Student: The target is a DUF465 domain-containing protein: MAELLEENLGAEIERLVAEHRRYSQRLEELMGKPYLSAEEQMEEVRMKKLKLHAKDLISALEHRAAAVA

The starting antibody Fv, with heavy (HC) and light (LC) chains each numbered sequentially, is: VH: QVQLQESGPGLVKPSETLSLTCTVSGYSSLSLFSWGWIRQPPGKGLEWIGSIFLGSSTYYNPSLKTRVTISVDTSKNQFSLKLSSVTAADTAVYYCARGDLKVDLERSVFVLTGVIWGQGTMVTVSS VL: QSALTQPPSASGSPGQSVTISCTGTSSNIGRYDSVSWYQQHPGKAPKLMIYEVSKRPSGVPDRFSGSKSGNTASLTVSGLQAEDEADYYCSSLAGSSTWVFGGGTKLTVL

Modelled complex:
Amino acid sequence: MAELLEENLGAEIERLVAEHRRYSQRLEELMGKPYLSAEEQMEEVRMKKLKLHAKDLISALEHRAAAVA
Amino acid sequence: QVQLQESGPGLVKPSETLSLTCTVSGYSSLSLFSWGWIRQPPGKGLEWIGSIFLGSSTYYNPSLKTRVTISVDTSKNQFSLKLSSVTAADTAVYYCARGDLKVDLERSVFVLTGVIWGQGTMVTVSS
Amino acid sequence: QSALTQPPSASGSPGQSVTISCTGTSSNIGRYDSVSWYQQHPGKAPKLMIYEVSKRPSGVPDRFSGSKSGNTASLTVSGLQAEDEADYYCSSLAGSSTWVFGGGTKLTVL
């Protein structure tokens, strides 16, 4: 029962991993450009911050999942 | 230990829906799982059908995804496979499996760290 | 038609080493460190022998080892024993949440 019902913790980790992937993909696109507009430079900074935040949350939740288990 | 057991009809008529259930029993200390279906036609190799991740998100083999549904019944500790519009090509041993997951942050994906297989059940598609 | 290519057969004598290859693409084996290897004896369910390219589950003898280079993963079975005669399948992530299998290799112990 518990193994099929870890929806809240697992669902949050899956959401964060998907967001981390989206930020990483956008960063790859921006880093592949020879020049970035002022708006794109601000977006790059924002994406890096969001990626780092998602990484920190994923790590904390994954550690908590291991401890609960 | 965790154990998985497939159940369902062994014979299905062409054009009908193949329906299988996997019953999960036993204890595990892990909390990040995928629950999946794999099949093996007689004398042939393994084919991943699909998985339900962490009790909620479903992912399917692109070659089958228009005909496949995987679902969970948490009150019975079961997950199920429905494969619609079957033909003789769908004759196979069907396995259910639990995949143990961890996050690979570098690639932003889940990777398997363990797999527990059911015994498998033969399903024949025939008139 | 398997997404990952394995030789259909391999063989070795008791005590020797055999390596089974598993060739994919830059979209699966080349992109992810997610290769698994399964052993299947006739009439039995597969058993996980290697995960994450080179890691062994508890209870799997250390004579089973895995590696990859570029788009090709390898399973090496050293000190071959009669019970190692089985079918061997590789698998890999092929996208963020999809998996593919190799076509299988029949290992014969001579």

Where do they meet?

Tutor: Mostly on the target's helices. HC CDR-H3 covers hydrophobic Ile13, Val17 and Ile58 and hydrogen-bonds to His20, Arg21 and Glu62, while CDR-H2 meets Glu14. All structures and binding effects here are computed predictions, not measurements.

Student: What do HC Y27F and S56I do?

Tutor: The mutant is a poorer predicted binder. HC Ile56 gains packing against target Ala11, and neither aromatic at 27 holds a contact, so the contacts leave the loss unexplained.

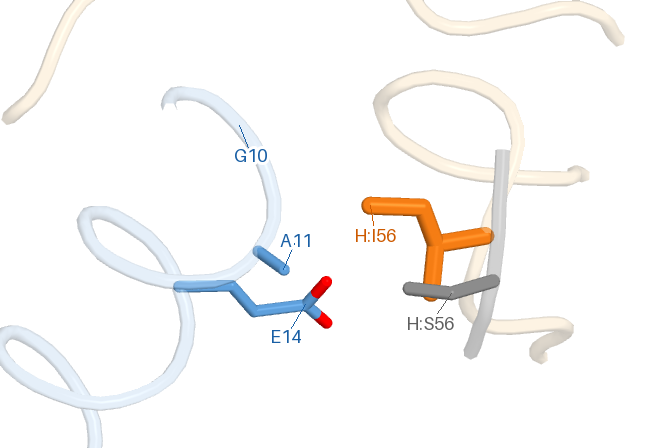
HC S56I near target Gly10, Ala11 and Glu14, with the old side chain gray, the new orange and the target blue. The close-ups each come from a single predicted structure, whose polar contacts are dashed; the description keeps to bonds found in a majority of the models.

Student: And HC S29G with V103L?

Tutor: Predicted affinity falls sharply. HC Val103 sits against target Val17, Ile58 and Glu62, its backbone hydrogen-bonded to Glu62. Leucine keeps only Val17, perhaps fitting poorly, and HC Leu105 loses Ile58. In CDR-H1, Gly29 also loosens the contact with target Ala69.

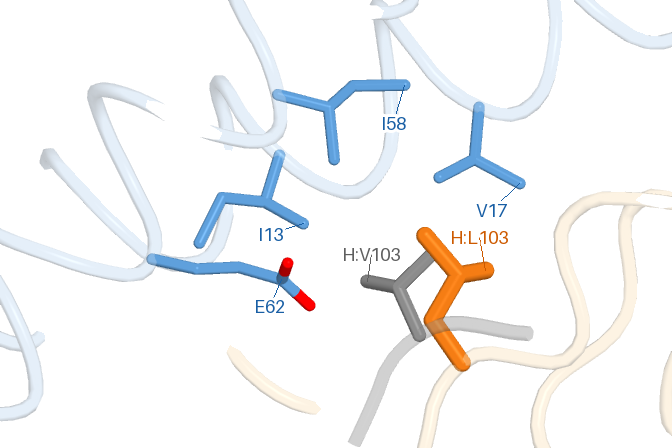
HC V103L with target Ile13, Val17, Ile58 and Glu62.

Student: How about HC S31G and F53L?

Tutor: This mutant comes out ahead in the prediction and becomes the baseline. HC Gly31 makes a backbone hydrogen bond to target Ala65, where serine had no stable contact. Leu53 nestles against target Glu14, which phenylalanine only grazed. Either substitution could be responsible.

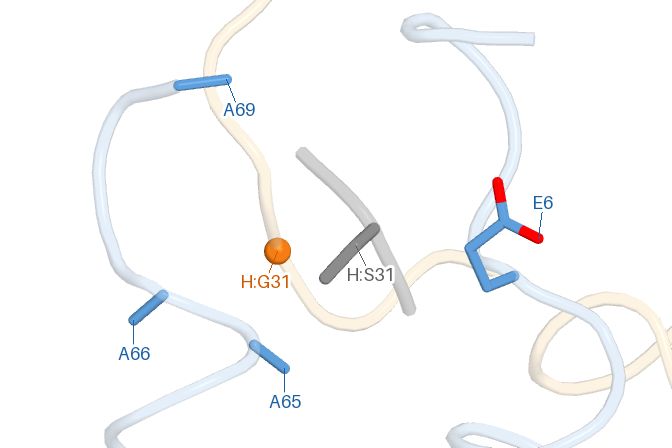
HC S31G with target Glu6, Ala65, Ala66 and Ala69.

Student: What about HC L54F with LC S96V?

Tutor: It is expected to be a stronger binder, so both carry forward. HC Phe54 lies on target Gly10 and Glu14, plausibly because glycine leaves room for a ring. LC Val96 packs against target Arg21, which serine only brushed. The antibody shifts, giving up contacts including the Ala65 bond.

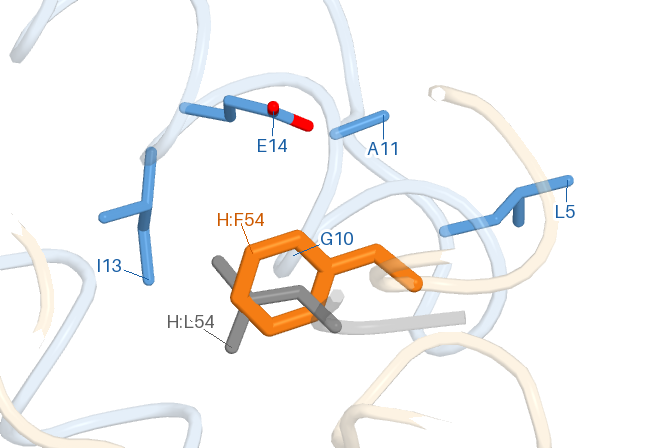
HC L54F with target Leu5, Gly10, Ala11, Ile13 and Glu14.

Student: The target has many glutamates. How do HC Y59R and V103K fare?

Tutor: They are predicted to impair binding severely, and no reliable complex emerges. HC Tyr59 hydrogen-bonds to target Glu14 in the baseline, but nearby acids don't guarantee salt bridges. Lys103 would probably bury charge against target Val17 and Ile58.

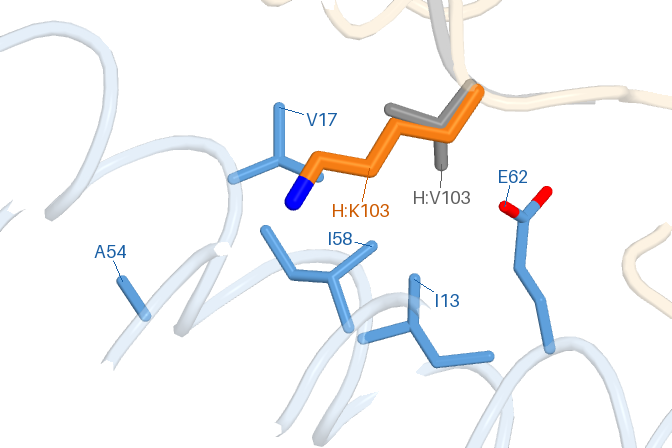
HC V103K, overlaid on the earlier pose, with target Ile13, Val17, Ala54, Ile58 and Glu62.

Student: And HC Y59K with V103N?

Tutor: Predicted affinity drops steeply, with the placement uncertain. Asparagine is close to valine in size, but its amide likely suits that hydrophobic patch badly. Losing HC Tyr59 may contribute too.

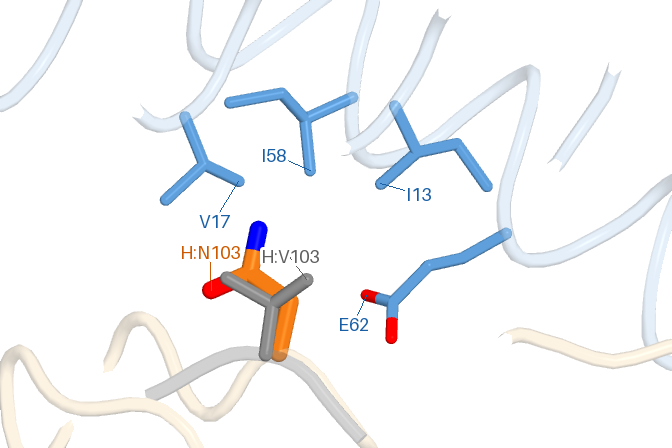
HC V103N, overlaid on the earlier pose, with target Ile13, Val17, Ile58 and Glu62.

Student: What happens with HC V103I and LC L93G?

Tutor: The mutant comes out far behind in the prediction. HC Ile103 reaches target Ile13 but loses Ile58 and the Glu62 hydrogen bond, suggesting a tight space. LC 93 has no lasting target contact either way, though glycine could loosen its loop.

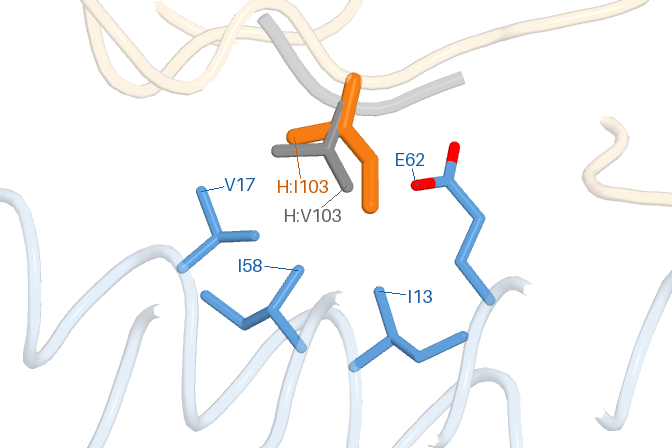
HC V103I with target Ile13, Val17, Ile58 and Glu62.

Student: And HC F33R with F54L?

Tutor: Expect a weaker binder. HC Leu54 keeps target Gly10 but loses Glu14, and Arg33 gives up phenylalanine's faint touch on Ala69. New packing by HC Leu30, Leu32 and Ser56 apparently doesn't compensate.

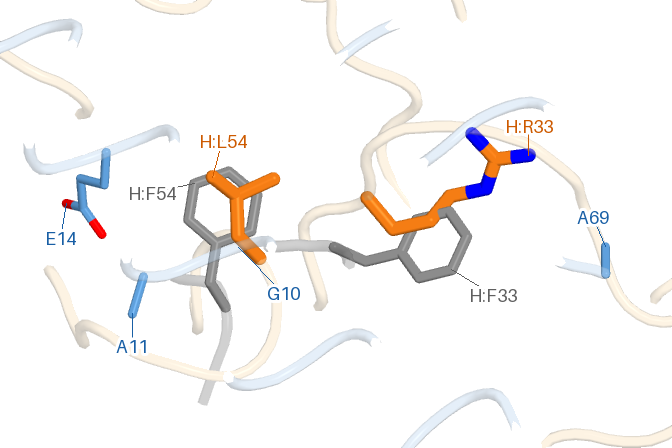
HC F54L and F33R with target Gly10, Ala11, Glu14 and Ala69.

Student: What if HC F54L comes with S56G?

Tutor: Predicted affinity falls. HC Leu54 leaves target Gly10 and only skims Glu14, while position 56 stays marginal. Both mutants restoring leucine lose ground, which hints that the ring matters.

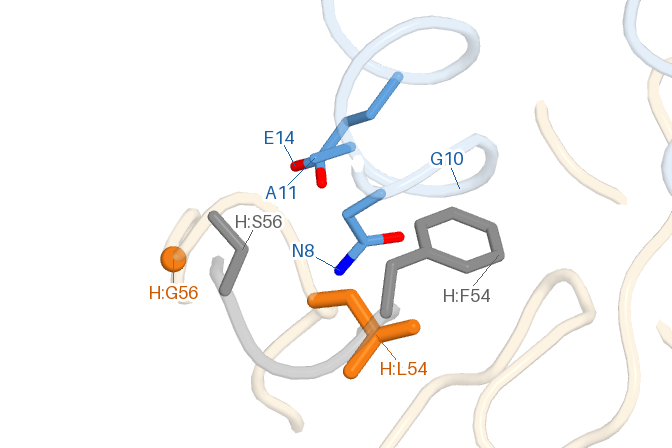
HC F54L and S56G with target Asn8, Gly10, Ala11 and Glu14.

Student: How about HC G31S and L105I?

Tutor: They are predicted to improve binding, giving a new baseline. HC Gly31 was by now bonding to target Gly10's backbone. Serine instead bonds to Glu6's backbone and rests against Glu7, so it may suit the shifted pose. In CDR-H3, Ile105 keeps target His20 and Lys55 but loses Ile58.

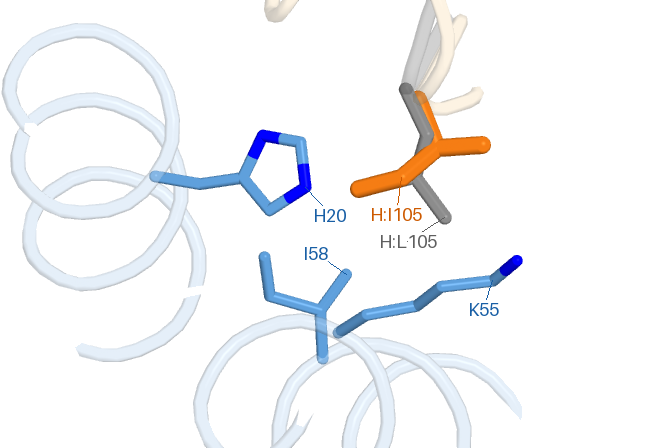
HC L105I with target His20, Lys55 and Ile58.

Student: And HC F54Y with F110L?

Tutor: That is a much poorer predicted binder, in a shifted pose. HC Phe110 spans target Ile13, Glu14 and Val17, whereas the smaller leucine scarcely reaches Ile13. Tyr54 leaves Gly10 and Glu14, just grazing Leu9 and Ile13.

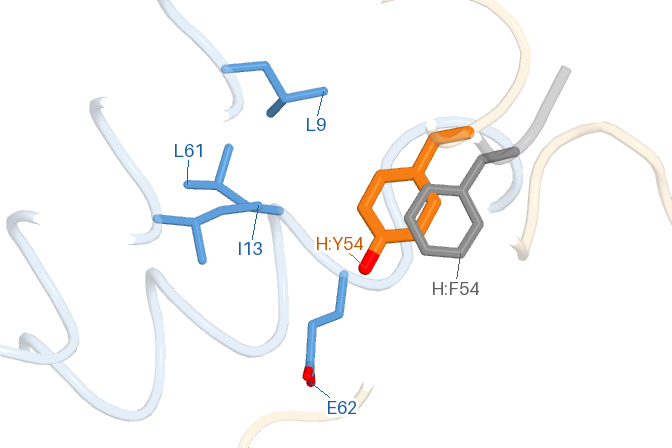
HC F54Y, with the old binder overlaid on the new pose, near target Leu9, Ile13, Leu61 and Glu62.

Student: What do HC L53M and Y59F do?

Tutor: Predicted affinity is about unchanged, and the baseline stays. Both new side chains only brush target Glu14. Without its hydroxyl, HC 59 loses the hydrogen bond, which therefore seems dispensable.

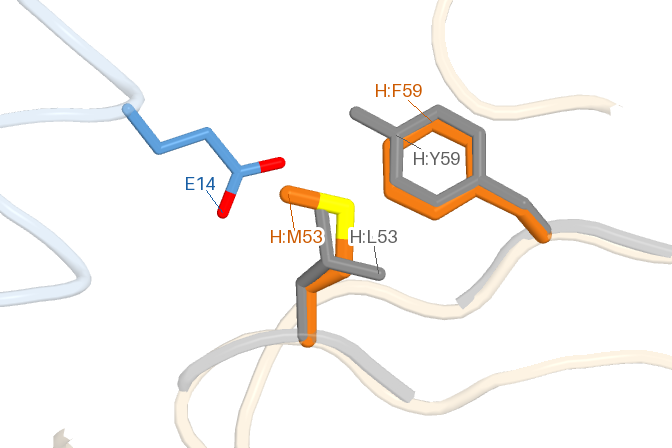
HC L53M and Y59F with target Glu14.

Student: And HC I105Y with F110K?

Tutor: The mutant is expected to be a far weaker binder, with no dependable pose. HC Lys110 would put charge where a ring covered target Ile13 and Val17, though the bulk of Tyr105 may also hurt.

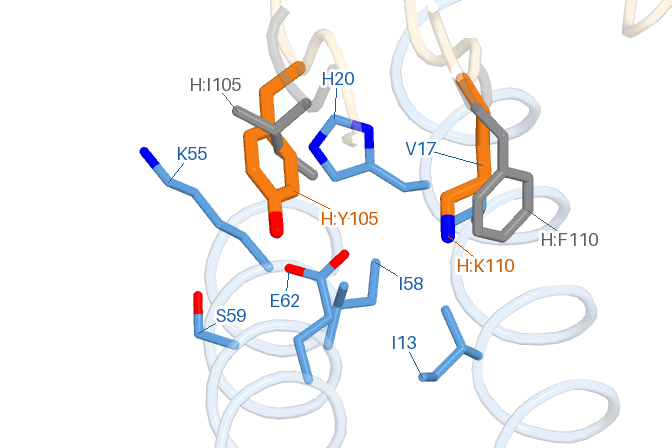
HC I105Y and F110K with target Ile13, Val17, His20, Lys55, Ile58, Ser59 and Glu62.

Student: What about HC S56N and S108K?

Tutor: Predicted affinity plunges, and the model cannot place the antibody convincingly. HC Ser56 is peripheral, but Ser108 hydrogen-bonds to target His20 and, through the backbone, Arg21. Lysine there plausibly brings crowding and charge repulsion.

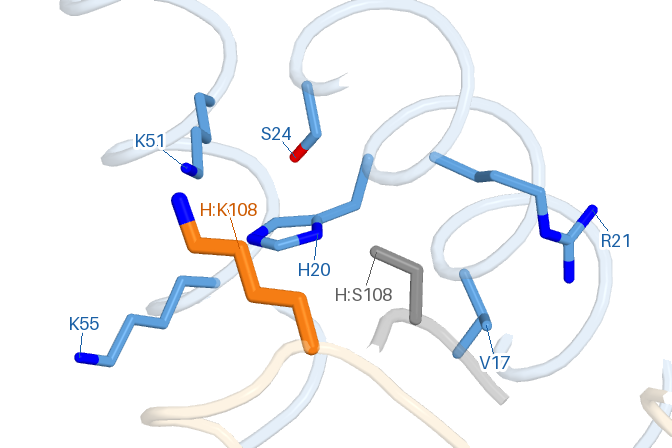
HC S108K, overlaid on the earlier pose, with target Val17, His20, Arg21, Ser24, Lys51 and Lys55.

Student: And HC S31K with V103K?

Tutor: It comes out far behind in the prediction, lacking a trustworthy pose. This time HC Tyr59 is intact, strengthening the suspicion against Lys103, although serine's bond to target Glu6 is also at stake.

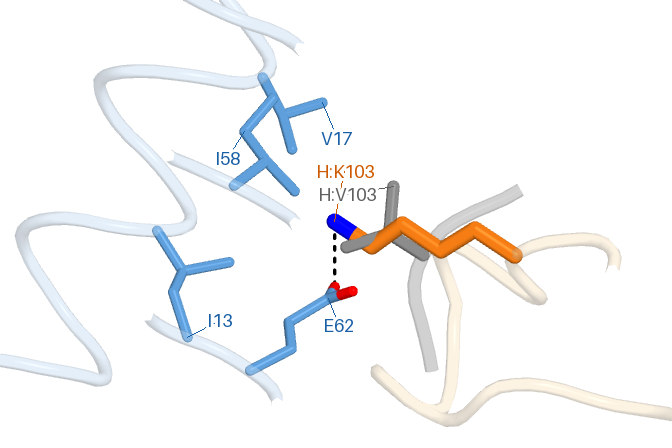
HC V103K with target Ile13, Val17, Ile58 and Glu62.

Student: How do HC K102Y and I105L fare?

Tutor: They are predicted to impair binding greatly, leaving the pose unresolved. Earlier baselines tolerate HC Leu105, so suspicion falls on Tyr102. Lys102 only grazes target Glu62, so contacts explain little, but its charge or its effect on the loop might matter.

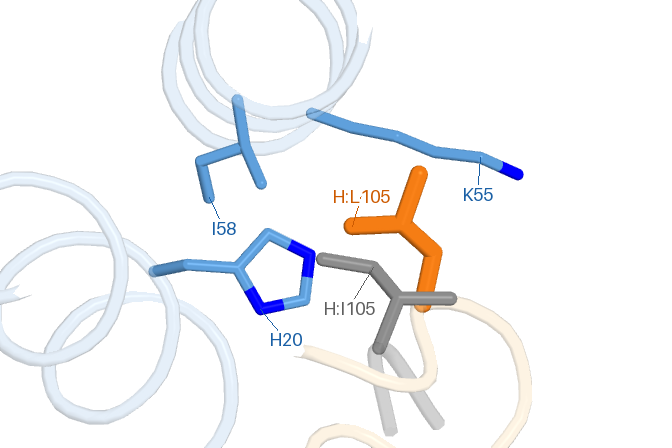
HC I105L, overlaid on the earlier pose, with target His20, Lys55 and Ile58.

Student: And HC S31T with L53V?

Tutor: The mutant comes out roughly level in the prediction and isn't kept. HC Thr31 retains target Glu7 without the Glu6 bond, and the shorter Val53 hardly reaches Glu14. Both positions seem fairly forgiving.

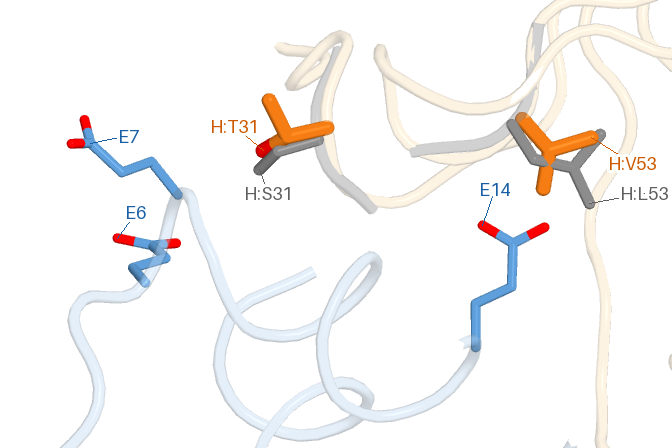
HC S31T and L53V with target Glu6, Glu7 and Glu14.

Student: What about HC F54G with I105Y?

Tutor: It is a far poorer predicted binder. HC Tyr105 adds target Ile58 to His20 and Lys55, but Gly54 has no side chain to cover Gly10 and Glu14. The antibody shifts, and HC Ser31, Leu32 and Val103 lose packing against Glu7, Leu9 and Glu62, respectively.

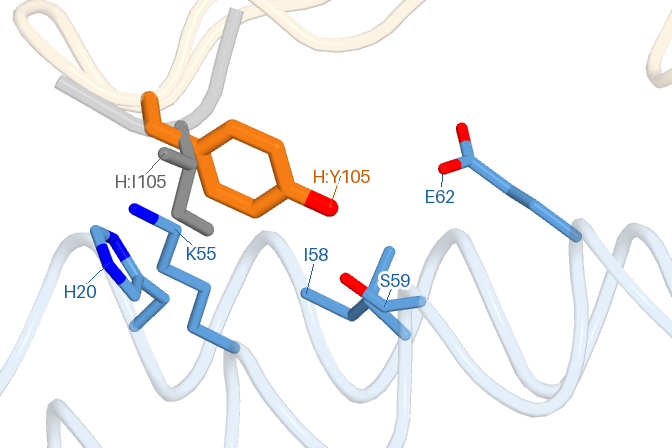
HC I105Y with target His20, Lys55, Ile58, Ser59 and Glu62.

Student: Which design is best overall?

Tutor: The baseline carrying HC F53L, L54F and L105I plus LC S96V, with HC 31 back at serine. It is expected to be a much stronger binder than the start, with a confidently modelled interface: VH: QVQLQESGPGLVKPSETLSLTCTVSGYSSLSLFSWGWIRQPPGKGLEWIGSILFGSSTYYNPSLKTRVTISVDTSKNQFSLKLSSVTAADTAVYYCARGDLKVDIERSVFVLTGVIWGQGTMVTVSS VL: QSALTQPPSASGSPGQSVTISCTGTSSNIGRYDSVSWYQQHPGKAPKLMIYEVSKRPSGVPDRFSGSKSGNTASLTVSGLQAEDEADYYCSSLAGVSTWVFGGGTKLTVL

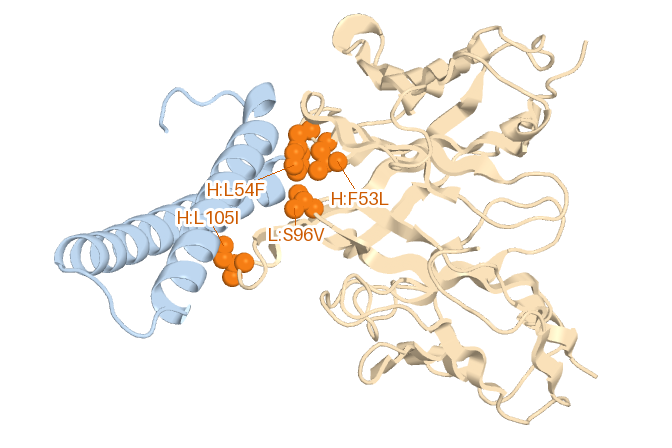
The final complex, with the target pale blue, the binder pale orange and side chains differing from the start as orange spheres.

Student: So what does this target want?

Tutor: Substitutions came in pairs, so individual roles are inferred. The predictions favor snug hydrophobic contacts: HC Val103 against target Val17 and Ile58, HC Phe110 across Ile13 and Val17, and HC Phe54 over Gly10 and Glu14. Aliphatic side chains suit HC 105, beside His20 and Lys55, and LC 96, against Arg21. Small, polar HC Ser108 suits His20 and Arg21. HC 31, 53 and 59 accept conservative substitutions, even at the cost of a hydrogen bond.

The predictions argue against enlarging HC 103 or making it polar, placing lysine at HC 108 or 110, replacing either phenylalanine at the interface, or putting tyrosine in place of HC Lys102.